Q: The target is a nucleotidyltransferase domain-containing protein from Aeromonas.

Target sequence: MHDNTIKIISCRLFGSLARGDNDKYSDMDVLIVIDIESSQHEKIKKLARKMGVSHDADISIYTRRRIFDMFNTGHLFAWHIYLESVPYFKGHEDPWFNCLERPRAYLEAKADTDQFLNILEDSLHALISGSNHIFEAGIAHMALRNIGMIQSYVHSKTPNFSRYSIMHLPSTIAPPISNESYELLLNCRRASKRGSSTLLPNKDTILDILLPLRDWIKKMRVNNEIQN

Starting nanobody, numbered sequentially along the chain: QVQLQESGGGLVQAGGSLRLSCAASGRTSLIFEMGWFRQAPGKEREFVAAVSRSGGSTYYADSVKGRFTISRDNAKNTVFLQMNSLKPEDTAVYYCAGIGNYFARLYDGEYDYWGKGTQVTVSS

Computed backbone of the complex, before any changes:
Amino acid sequence: MHDNTIKIISCRLFGSLARGDNDKYSDMDVLIVIDIESSQHEKIKKLARKMGVSHDADISIYTRRRIFDMFNTGHLFAWHIYLESVPYFKGHEDPWFNCLERPRAYLEAKADTDQFLNILEDSLHALISGSNHIFEAGIAHMALRNIGMIQSYVHSKTPNFSRYSIMHLPSTIAPPISNESYELLLNCRRASKRGSSTLLPNKDTILDILLPLRDWIKKMRVNNEIQN
Amino acid sequence: QVQLQESGGGLVQAGGSLRLSCAASGRTSLIFEMGWFRQAPGKEREFVAAVSRSGGSTYYADSVKGRFTISRDNAKNTVFLQMNSLKPEDTAVYYCAGIGNYFARLYDGEYDYWGKGTQVTVSS
């Protein structure tokens, strides 16, 4: 530890903008890697902004040690940034990141899938018990999105990190949800996080979308248990 | 809607042991990685240890490796920190923390859930 100056050692774009499959609602996902631990995240974000990072960016901050640990444990986020991220600043090299080895195999798929199935099931129970339907639909979307990313790794040599990966799973494991219904859940997620004034579905519509997932959750738990 | 409650802090002589517990309640399915941070007076809060949701992956700060062991009982929604061979330098308020963002880890990201902390004091 030399001084208390925070050093940004990598700045990378990832997600839909890095893939080129973004839409008008896509976040700009930016990874900032710092050299030493710090709780001063707002200061780090200000520094990134002074370097030219967009004020619209959704900034994730990690130390290089944390990135190494994610790579060494095969965390799915390490796979995401390894496969898809690009330097944020056009024409700049990222020698530290370029020297990173391929992540270890992702071994937590069974446990992580079960966790998101629990989240989905809890959201259904909360909705039935009178919780806010827009909020619960948003949580359900988040769970479905993550199951899609995890299962794409399990069932495909090419992991799919898009928010639509759940819709592209093999028919034997895909949820019984239409593209239109999935978009309604996505809109509820956006509204919950941003306070949107967009006209949103009523509770009965959300129930009609989510209740059929009960049997799918049971099927997915069985499928998840037999995966190796 | 998640609450974290630490227990098990106290005063102990150098070379002694303590076991901290952190009980999670509420929408506990929203918590992924859980762990411990500590903060000594006048210092930045620092990472101590973390454990994955499954319990299969554990992580430790270099200063505590070999002395501290983190574990998790998912049936009780509880995380434990067994602290052995305690040193005066381990004196701090210990905070339980949890990650709600699947892509985050406890080291140095934004943490969604925090306990109120428990004091650990190691006397010479």
């Amino acid at each position: 530890m030399h001084d208390n100056t925070i050093k940004i050692i990598s700045c990378r774009l990832f997600g839909s903008l890095a893939r080129g499959d973004n839409d008008k609602y896509s976040d700009m996902d930016v990874l900032i890697v710092i050299d030493i631990e710090s709780s001063q995240h707002e200061k780090i974000k200000k520094l990134a902004r002074k370097m030219g990072v967009s004020h619209d960016a959704d900034i994730s901050i990690y130390t290089r040690r944390r990135i190494f640990d994610m790579f060494n444990t095969g965390h799915l986020f390490a796979w995401h940034i390894y496969l898809e991220s690009v330097p944020y600043f056009k024409g700049h090299e990222d020698p530290w990141f370029n020297c990173l080895e391929r992540p270890r195999a992702y071994l937590e798929a069974k446990a992580d899938t079960d966790q998101f199935l629990n989240i989905l099931e809890d959201s259904l129970h909360a909705l039935i018990s009178g919780s806010n339907h827009i909020f619960e639909a948003g949580i359900a979307h988040m769970a479905l999105r993550n199951i899609g990313m995890i299962q794409s790794y399990v069932h495909s040599k090419t992991p799919n990190f898009s928010r639509y990966s759940i819709m592209h799973l093999p028919s034997t494991i895909a949820p019984p949800i239409s593209n239109e219904s999935y978009e309604l859940l996505l809109n509820c997620r956006r509204a919950s996080k941003r306070g949107s004034s967009t006209l949103l579905p009523n509770k009965d519509t959300i129930l009609d979308i989510l209740l059929p997932l009960r049997d799918w959750i049971k099927k997915m738990r069985v499928n998840n248990e037999i995966q190796n | 809607q998640v609450q974290l409650q630490e227990s098990g802090g106290g005063l102990v002589q150098a070379g002694g042991s303590l076991r901290l517990s952190c009980a999670a309640s509420g929408r506990t399915s929203l918590i992924f990685e859980m762990g411990w941070f500590r903060q000594a007076p006048g210092k930045e809060r620092e990472f101590v240890a973390a454990v994955s949701r499954s319990g299969g992956s554990t992580y430790y700060a270099d200063s505590v490796k070999g002395r501290f062991t983190i574990s998790r009982d998912n049936a009780k929604n509880t995380v434990f920190l067994q602290m052995n061979s305690l040193k005066p330098e381990d004196t701090a308020v210990y905070y339980c923390a949890g990650i709600g963002n699947y892509f985050a880890r406890l080291y140095d990201g934004e943490y969604d859930y925090w306990g109120k902390g428990t004091q650990v004091t190691v006397s010479s």

A: All structures and effects of edits discussed here come from computational prediction, not from measurement.

Q: What does Ile31Gln do in the nanobody's CDR1?

A: Predicted affinity decreases sharply. Ile31 hydrogen bonds to the target's Gln115 through its backbone, which glutamine could in principle also do, yet the variant cannot be placed reliably on the target. The side chain may help shape the loop, but the contacts don't settle this. The starting design remains the reference.

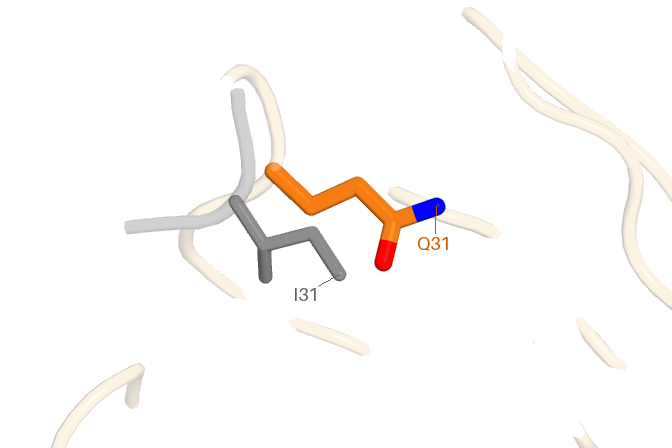
Ile31Gln, with the old side chain in gray and the new in orange; target residues, blue in these close-ups, are too distant to appear. Throughout, dashed lines are the polar contacts of just the one model drawn; the text counts only contacts that most of the models share.

Q: And Leu106Pro, in CDR3?

A: Predicted binding is essentially unchanged. Leu106 has no consistent contact with the target, and proline only grazes the target's Tyr62, so there seems little to lose or gain. The reference keeps leucine.

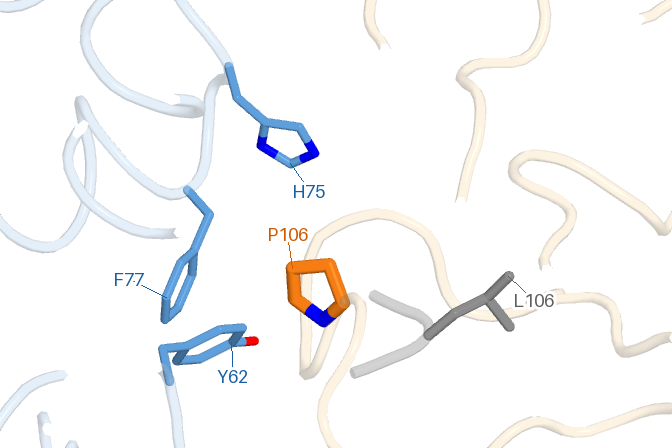
Leu106Pro near the target's Tyr62, His75 and Phe77, with the old binder overlaid on the new pose.

Q: How does Arg53Met in CDR2 fare?

A: This variant is predicted to bind better. Arg53 lies against the target's Gln115 and hydrogen bonds to it, while methionine finds no lasting contact here. However, the neighboring Ser54 trades its hydrogen bond to the target's Glu108 for one to Asp112, and settles against Ala111 and Asp112. Removing the long, charged arginine may let the loop sit closer to this helix. Met53 is carried forward in the new reference.

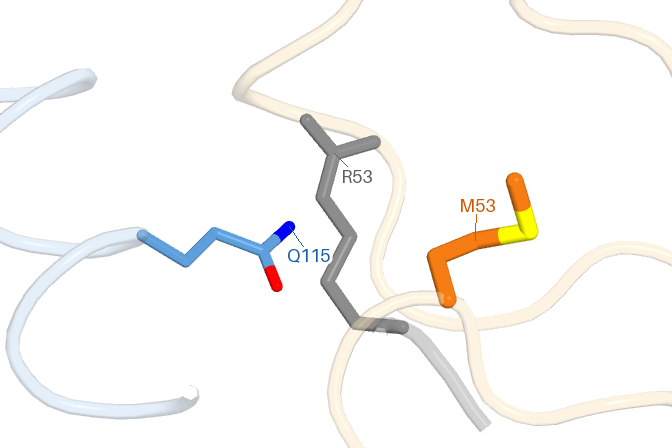
Arg53Met beside the target's Gln115.

Q: What about Arg27Lys in CDR1?

A: It is expected to be a much weaker binder. Lysine preserves the salt bridge to the target's Glu136, but the nanobody sits differently. Its Ser29 leaves the target's Asn118 and Ile119, and its Tyr102 no longer rests against Asp112, although Ser57 gains a hydrogen bond to Glu108. Charge alone appears insufficient, and arginine's reach and broad guanidinium group may help set the orientation. Arg27 stays.

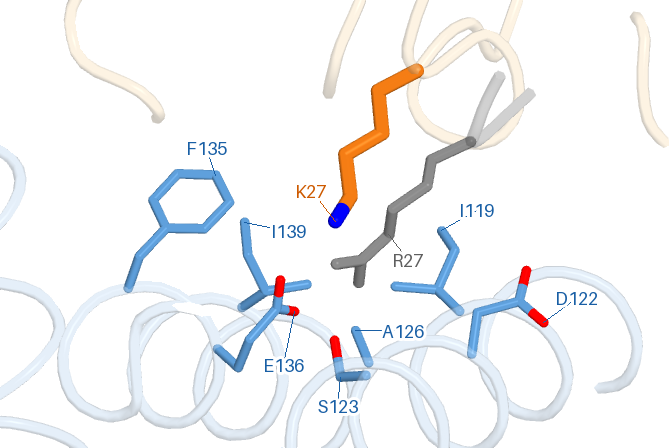
Arg27Lys with nearby target residues, including Asp122, Phe135, Glu136 and Ile139.

Q: What happens when Arg105Phe, Asp108Gln and Gly109Leu are combined in CDR3?

A: The result is about as good a predicted binder as the reference. Position 105 exchanges a hydrogen bond to the target's Ser60 for contact with His75. Position 108 still only brushes the target's His41, and now Ile61 too. Leu109 leans on the target's Tyr62, replacing glycine's backbone hydrogen bond to His41, and the binder's Glu110 comes near the like-charged Glu42. Gains and losses may cancel, but the edits can't be judged separately. None is kept.

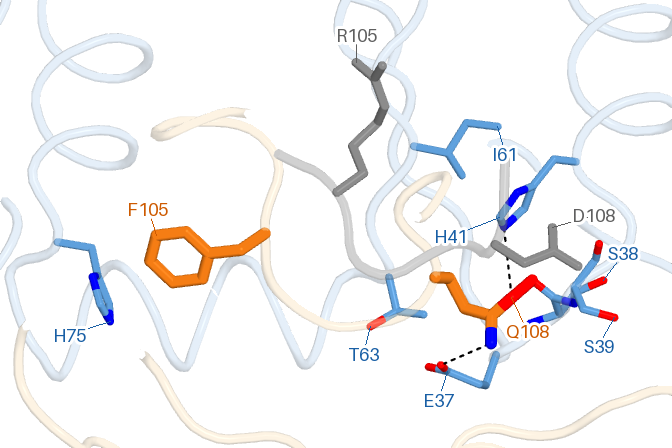
Arg105Phe and Asp108Gln amid target residues including His41, Ile61, Thr63 and His75.

Q: How does Ile31Arg compare with the reference?

A: It is computed to be strongly unfavorable. As with glutamine, no dependable binding arrangement emerges, where isoleucine has its backbone bond to the target's Gln115. Both replacements are longer and polar, which suggests that CDR1 relies on a compact hydrophobic residue here. Ile31 remains.

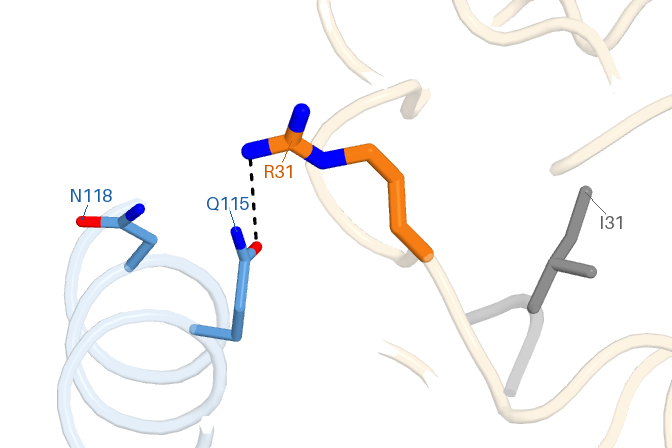
Ile31Arg near the target's Gln115 and Asn118.

Q: What is the effect of Tyr102His in CDR3?

A: Predicted affinity decreases. Tyr102 nestles against the target's Leu76, Asp112 and Phe116, with hydrogen bonds to Tyr106 and Asp112. Histidine gives up all of this and makes only glancing contact with the target's His75. Its smaller, more polar ring probably fills this partly hydrophobic pocket poorly. The reference is unchanged.

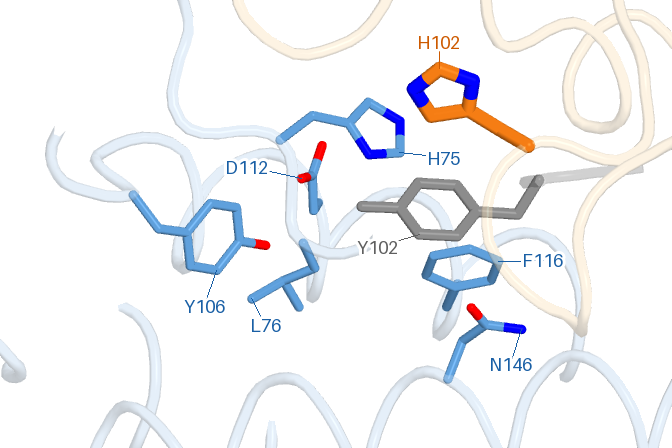
Tyr102His among target residues including His75, Leu76, Tyr106, Asp112 and Phe116.

Q: And Ser29Trp in CDR1?

A: That gives a poorer predicted binder. Tryptophan retains the backbone bond to the target's Gln115 and the contact with Ile119, but loses touch with Asn118 and merely rests on Asp122, to which serine hydrogen bonds. Elsewhere, the binder's Arg27 gains a salt bridge to Asp122, while its Arg105 meets the target's Met70 and approaches the like-charged Arg66. A small side chain seems to suit this spot better, and Ser29 stays.

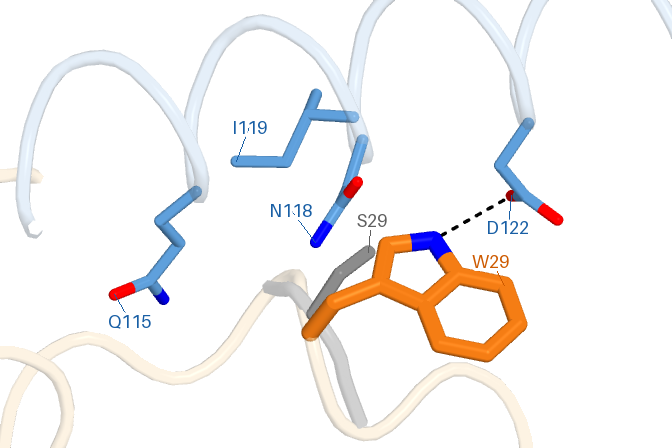
Ser29Trp alongside the target's Gln115, Asn118, Ile119 and Asp122.

Q: What does Ser54Asp do in CDR2?

A: The variant is predicted to bind worse. Ser54 sits against the target's Ala111 and Asp112 and hydrogen bonds to the latter, whereas aspartate holds no stable contact, plausibly because the carboxylates repel. The nanobody repositions: its Tyr59 gains contact with the target's Arg65, but Ser29 slips off Asn118 and Ile119, and Ile31 loses its bond to Gln115. The edit is dropped.

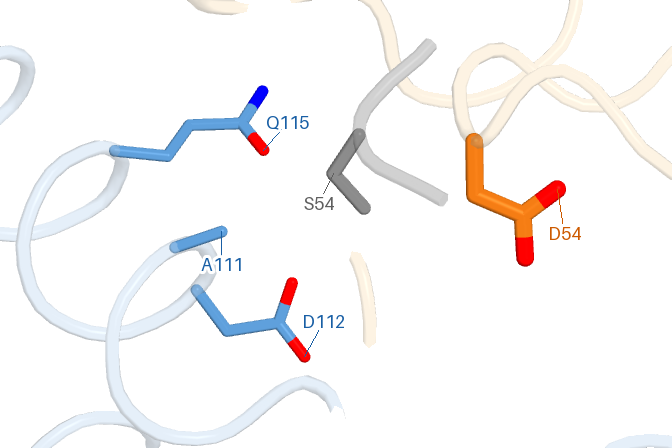
Ser54Asp facing the target's Ala111, Asp112 and Gln115.

Q: How do Ser29Phe, Tyr102Phe and Arg105Ser fare together?

A: Predicted affinity decreases steeply. Of serine's contacts, Phe29 retains only the target's Ile119. Phe102 loses tyrosine's hydrogen bonds and the target's Leu76 but reaches Asn146 and Ile150, while Ser105 lies against Tyr62 instead of bonding to Ser60.

The binding orientation changes too. The binder's Leu30 leaves Ile119, and its Ile31 and Phe32 leave Gln115, despite new contacts with the target's Glu108, Asp112 and Met142. Given the tryptophan result, bulk at position 29 is a suspect, but this variant can't assign blame. The reference stands.

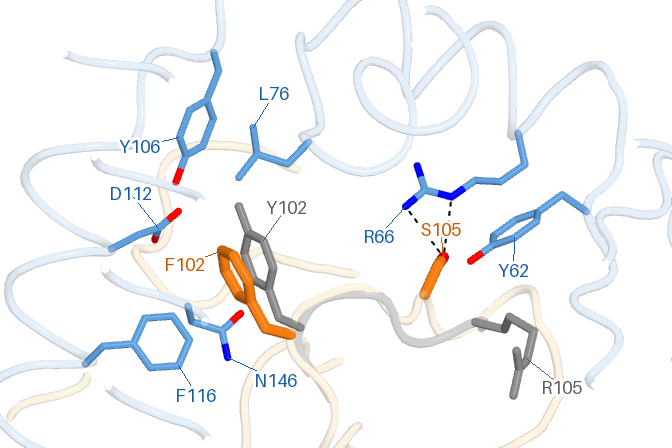
Tyr102Phe and Arg105Ser with target residues including Tyr62, Leu76, Asp112, Phe116 and Asn146.

Q: And Ser57Ile in CDR2, combined with Tyr102Phe and Arg105Ser?

A: This combination is expected to be a stronger binder. Ser57 hardly reaches the target's Thr73, whereas the larger isoleucine rests against both Thr73 and Glu108. Phe102 lacks tyrosine's hydrogen bonds but keeps the target's Leu76, Asp112 and Phe116 and adds Asn146 and Ile150. Ser105 gives up the bond to Ser60 to lie against the target's Tyr62, bonding to it through the backbone.

The binder's Leu30 also meets Ile139, and its framework residues Glu44 and Phe47 gain hydrogen bonds to Ser39 and Glu37. Ser29 loses Asn118 and Ile119, and Ile31 loses Gln115, so those contacts appear dispensable in this setting. No single edit can take the credit, and all three enter the reference.

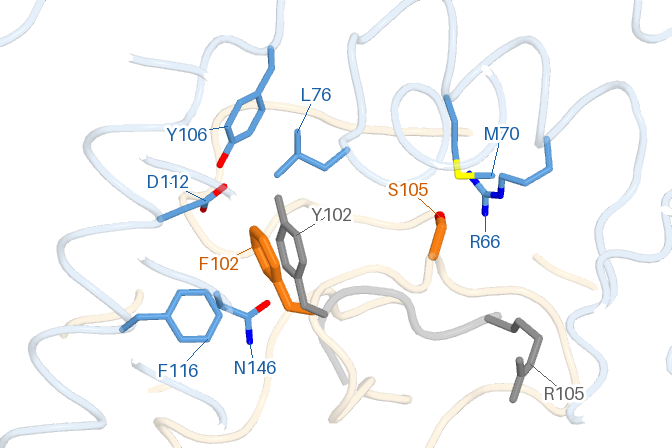
Tyr102Phe and Arg105Ser with target residues including Arg66, Met70, Leu76, Phe116 and Asn146.

Q: What if Phe102Tyr puts the hydroxyl back?

A: The reversal is computed to be unfavorable. Tyrosine regains its hydrogen bonds to the target's Tyr106 and Asp112 but loses Leu76, Asn146 and Ile150, and the binder's Ser52 no longer bonds to Glu108. This isolates position 102: in this background phenylalanine is preferred, probably because a fully nonpolar ring can settle further into the pocket. Phe102 stays.

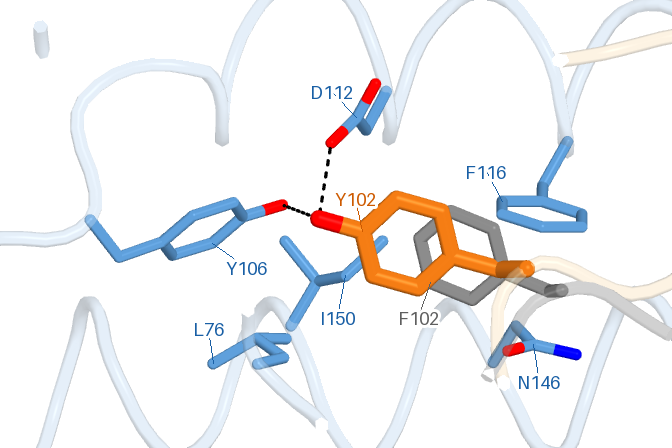
Phe102Tyr among the target's Leu76, Tyr106, Asp112, Phe116, Asn146 and Ile150.

Q: What about Phe102Gln?

A: It is a far poorer predicted binder. Of the pocket's residues, glutamine touches only the target's Phe116, and the binder's Glu44 and Phe47 lose their hydrogen bonds to the target's Glu37, Ser39 and Gln40. Together with histidine and tyrosine, this points to a site that values a broad nonpolar surface over hydrogen bonding. The reference keeps phenylalanine.

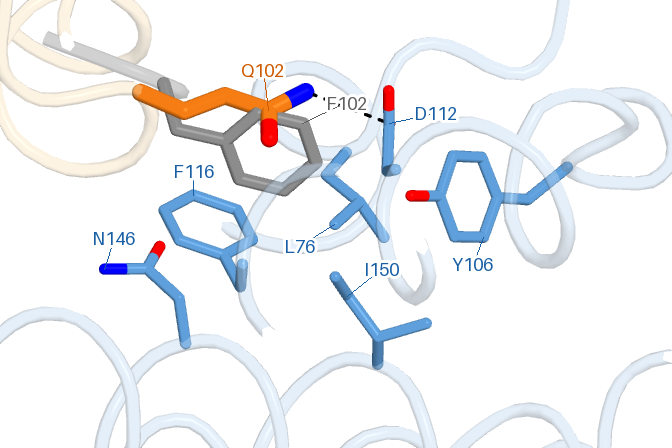
Phe102Gln in the pocket lined by target residues including Leu76, Phe116, Asn146 and Ile150.

Q: How does Phe103Leu, next along CDR3, turn out?

A: Predicted affinity increases. Leucine touches the same target residues as phenylalanine, Leu76, Met149 and Phe161, and the binder's Ser29 loses its hydrogen bond to Asp122. These contacts don't explain the gain, though a smaller, more flexible side chain may fit the hydrophobic patch more comfortably. Leu103 joins the reference.

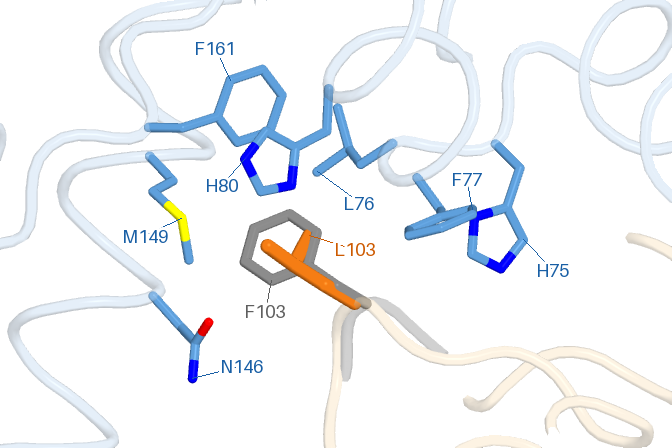
Phe103Leu surrounded by target residues including Leu76, Phe77, Met149 and Phe161.

Q: And Ser105Asn in the same loop?

A: It is predicted to bind much worse. In the current reference, Ser105 touches the target's Tyr62, Met70 and His75, hydrogen bonds to Arg66, and makes a backbone bond to Tyr62. Asparagine preserves only the Tyr62 interactions, and a new contact between the binder's Asp108 and the target's Ile61 doesn't compensate. Earlier designs accommodate larger residues here, so serine's advantage may be specific to how this loop now sits. Ser105 is retained.

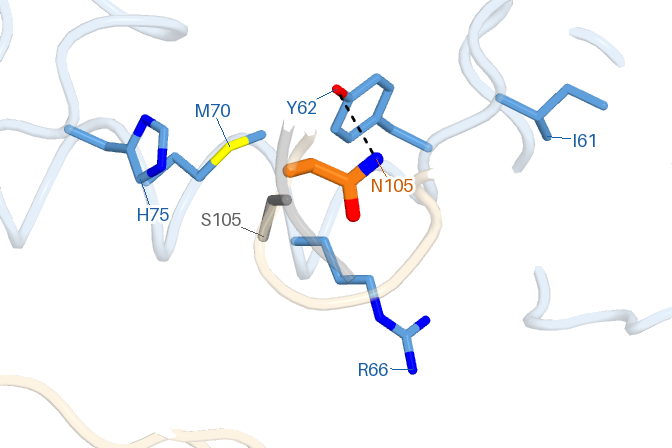
Ser105Asn near the target's Ile61, Tyr62, Arg66, Met70 and His75.

Q: Which design is best overall?

A: The one carrying Arg53Met, Ser57Ile, Tyr102Phe, Arg105Ser and Phe103Leu. It is expected to be a much stronger binder than the starting nanobody, and its interface is modelled with confidence.

Its sequence is: QVQLQESGGGLVQAGGSLRLSCAASGRTSLIFEMGWFRQAPGKEREFVAAVSMSGGITYYADSVKGRFTISRDNAKNTVFLQMNSLKPEDTAVYYCAGIGNFLASLYDGEYDYWGKGTQVTVSS

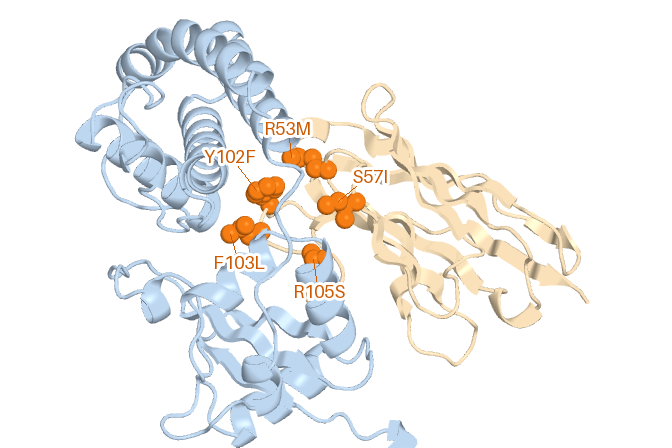
The whole final complex, with the target in pale blue, the nanobody in pale orange and the side chains that differ from the start as orange spheres.

Q: What does this target want from a binder?

A: The predictions favor a hydrophobic anchor in CDR3, with Phe102 among the target's Leu76, Phe116 and Ile150, and Leu103 against Leu76, Met149 and Phe161. Beside them, a small Ser105 fits between the target's Tyr62, Arg66 and Met70.

In CDR2, they favor methionine over arginine at position 53, which in the final model lies against the target's Asp112, Gln115 and Phe116. Ser54 hydrogen bonds to the target's Glu108, and Ile57 rests on Thr73 and Glu108, though its own contribution is never isolated.

In CDR1, they favor Arg27 paired with the target's Glu136, a small residue at 29 and isoleucine at 31. The unedited Phe32 adds hydrophobic contact with the target's Phe116, Ile119 and Met142, while the binder's Glu33 and Asp62 form salt bridges with Arg66 and Arg65.

The predictions disfavor lysine at 27, bulky aromatics at 29, long polar residues at 31, aspartate at 54, polar groups at 102 and asparagine at 105.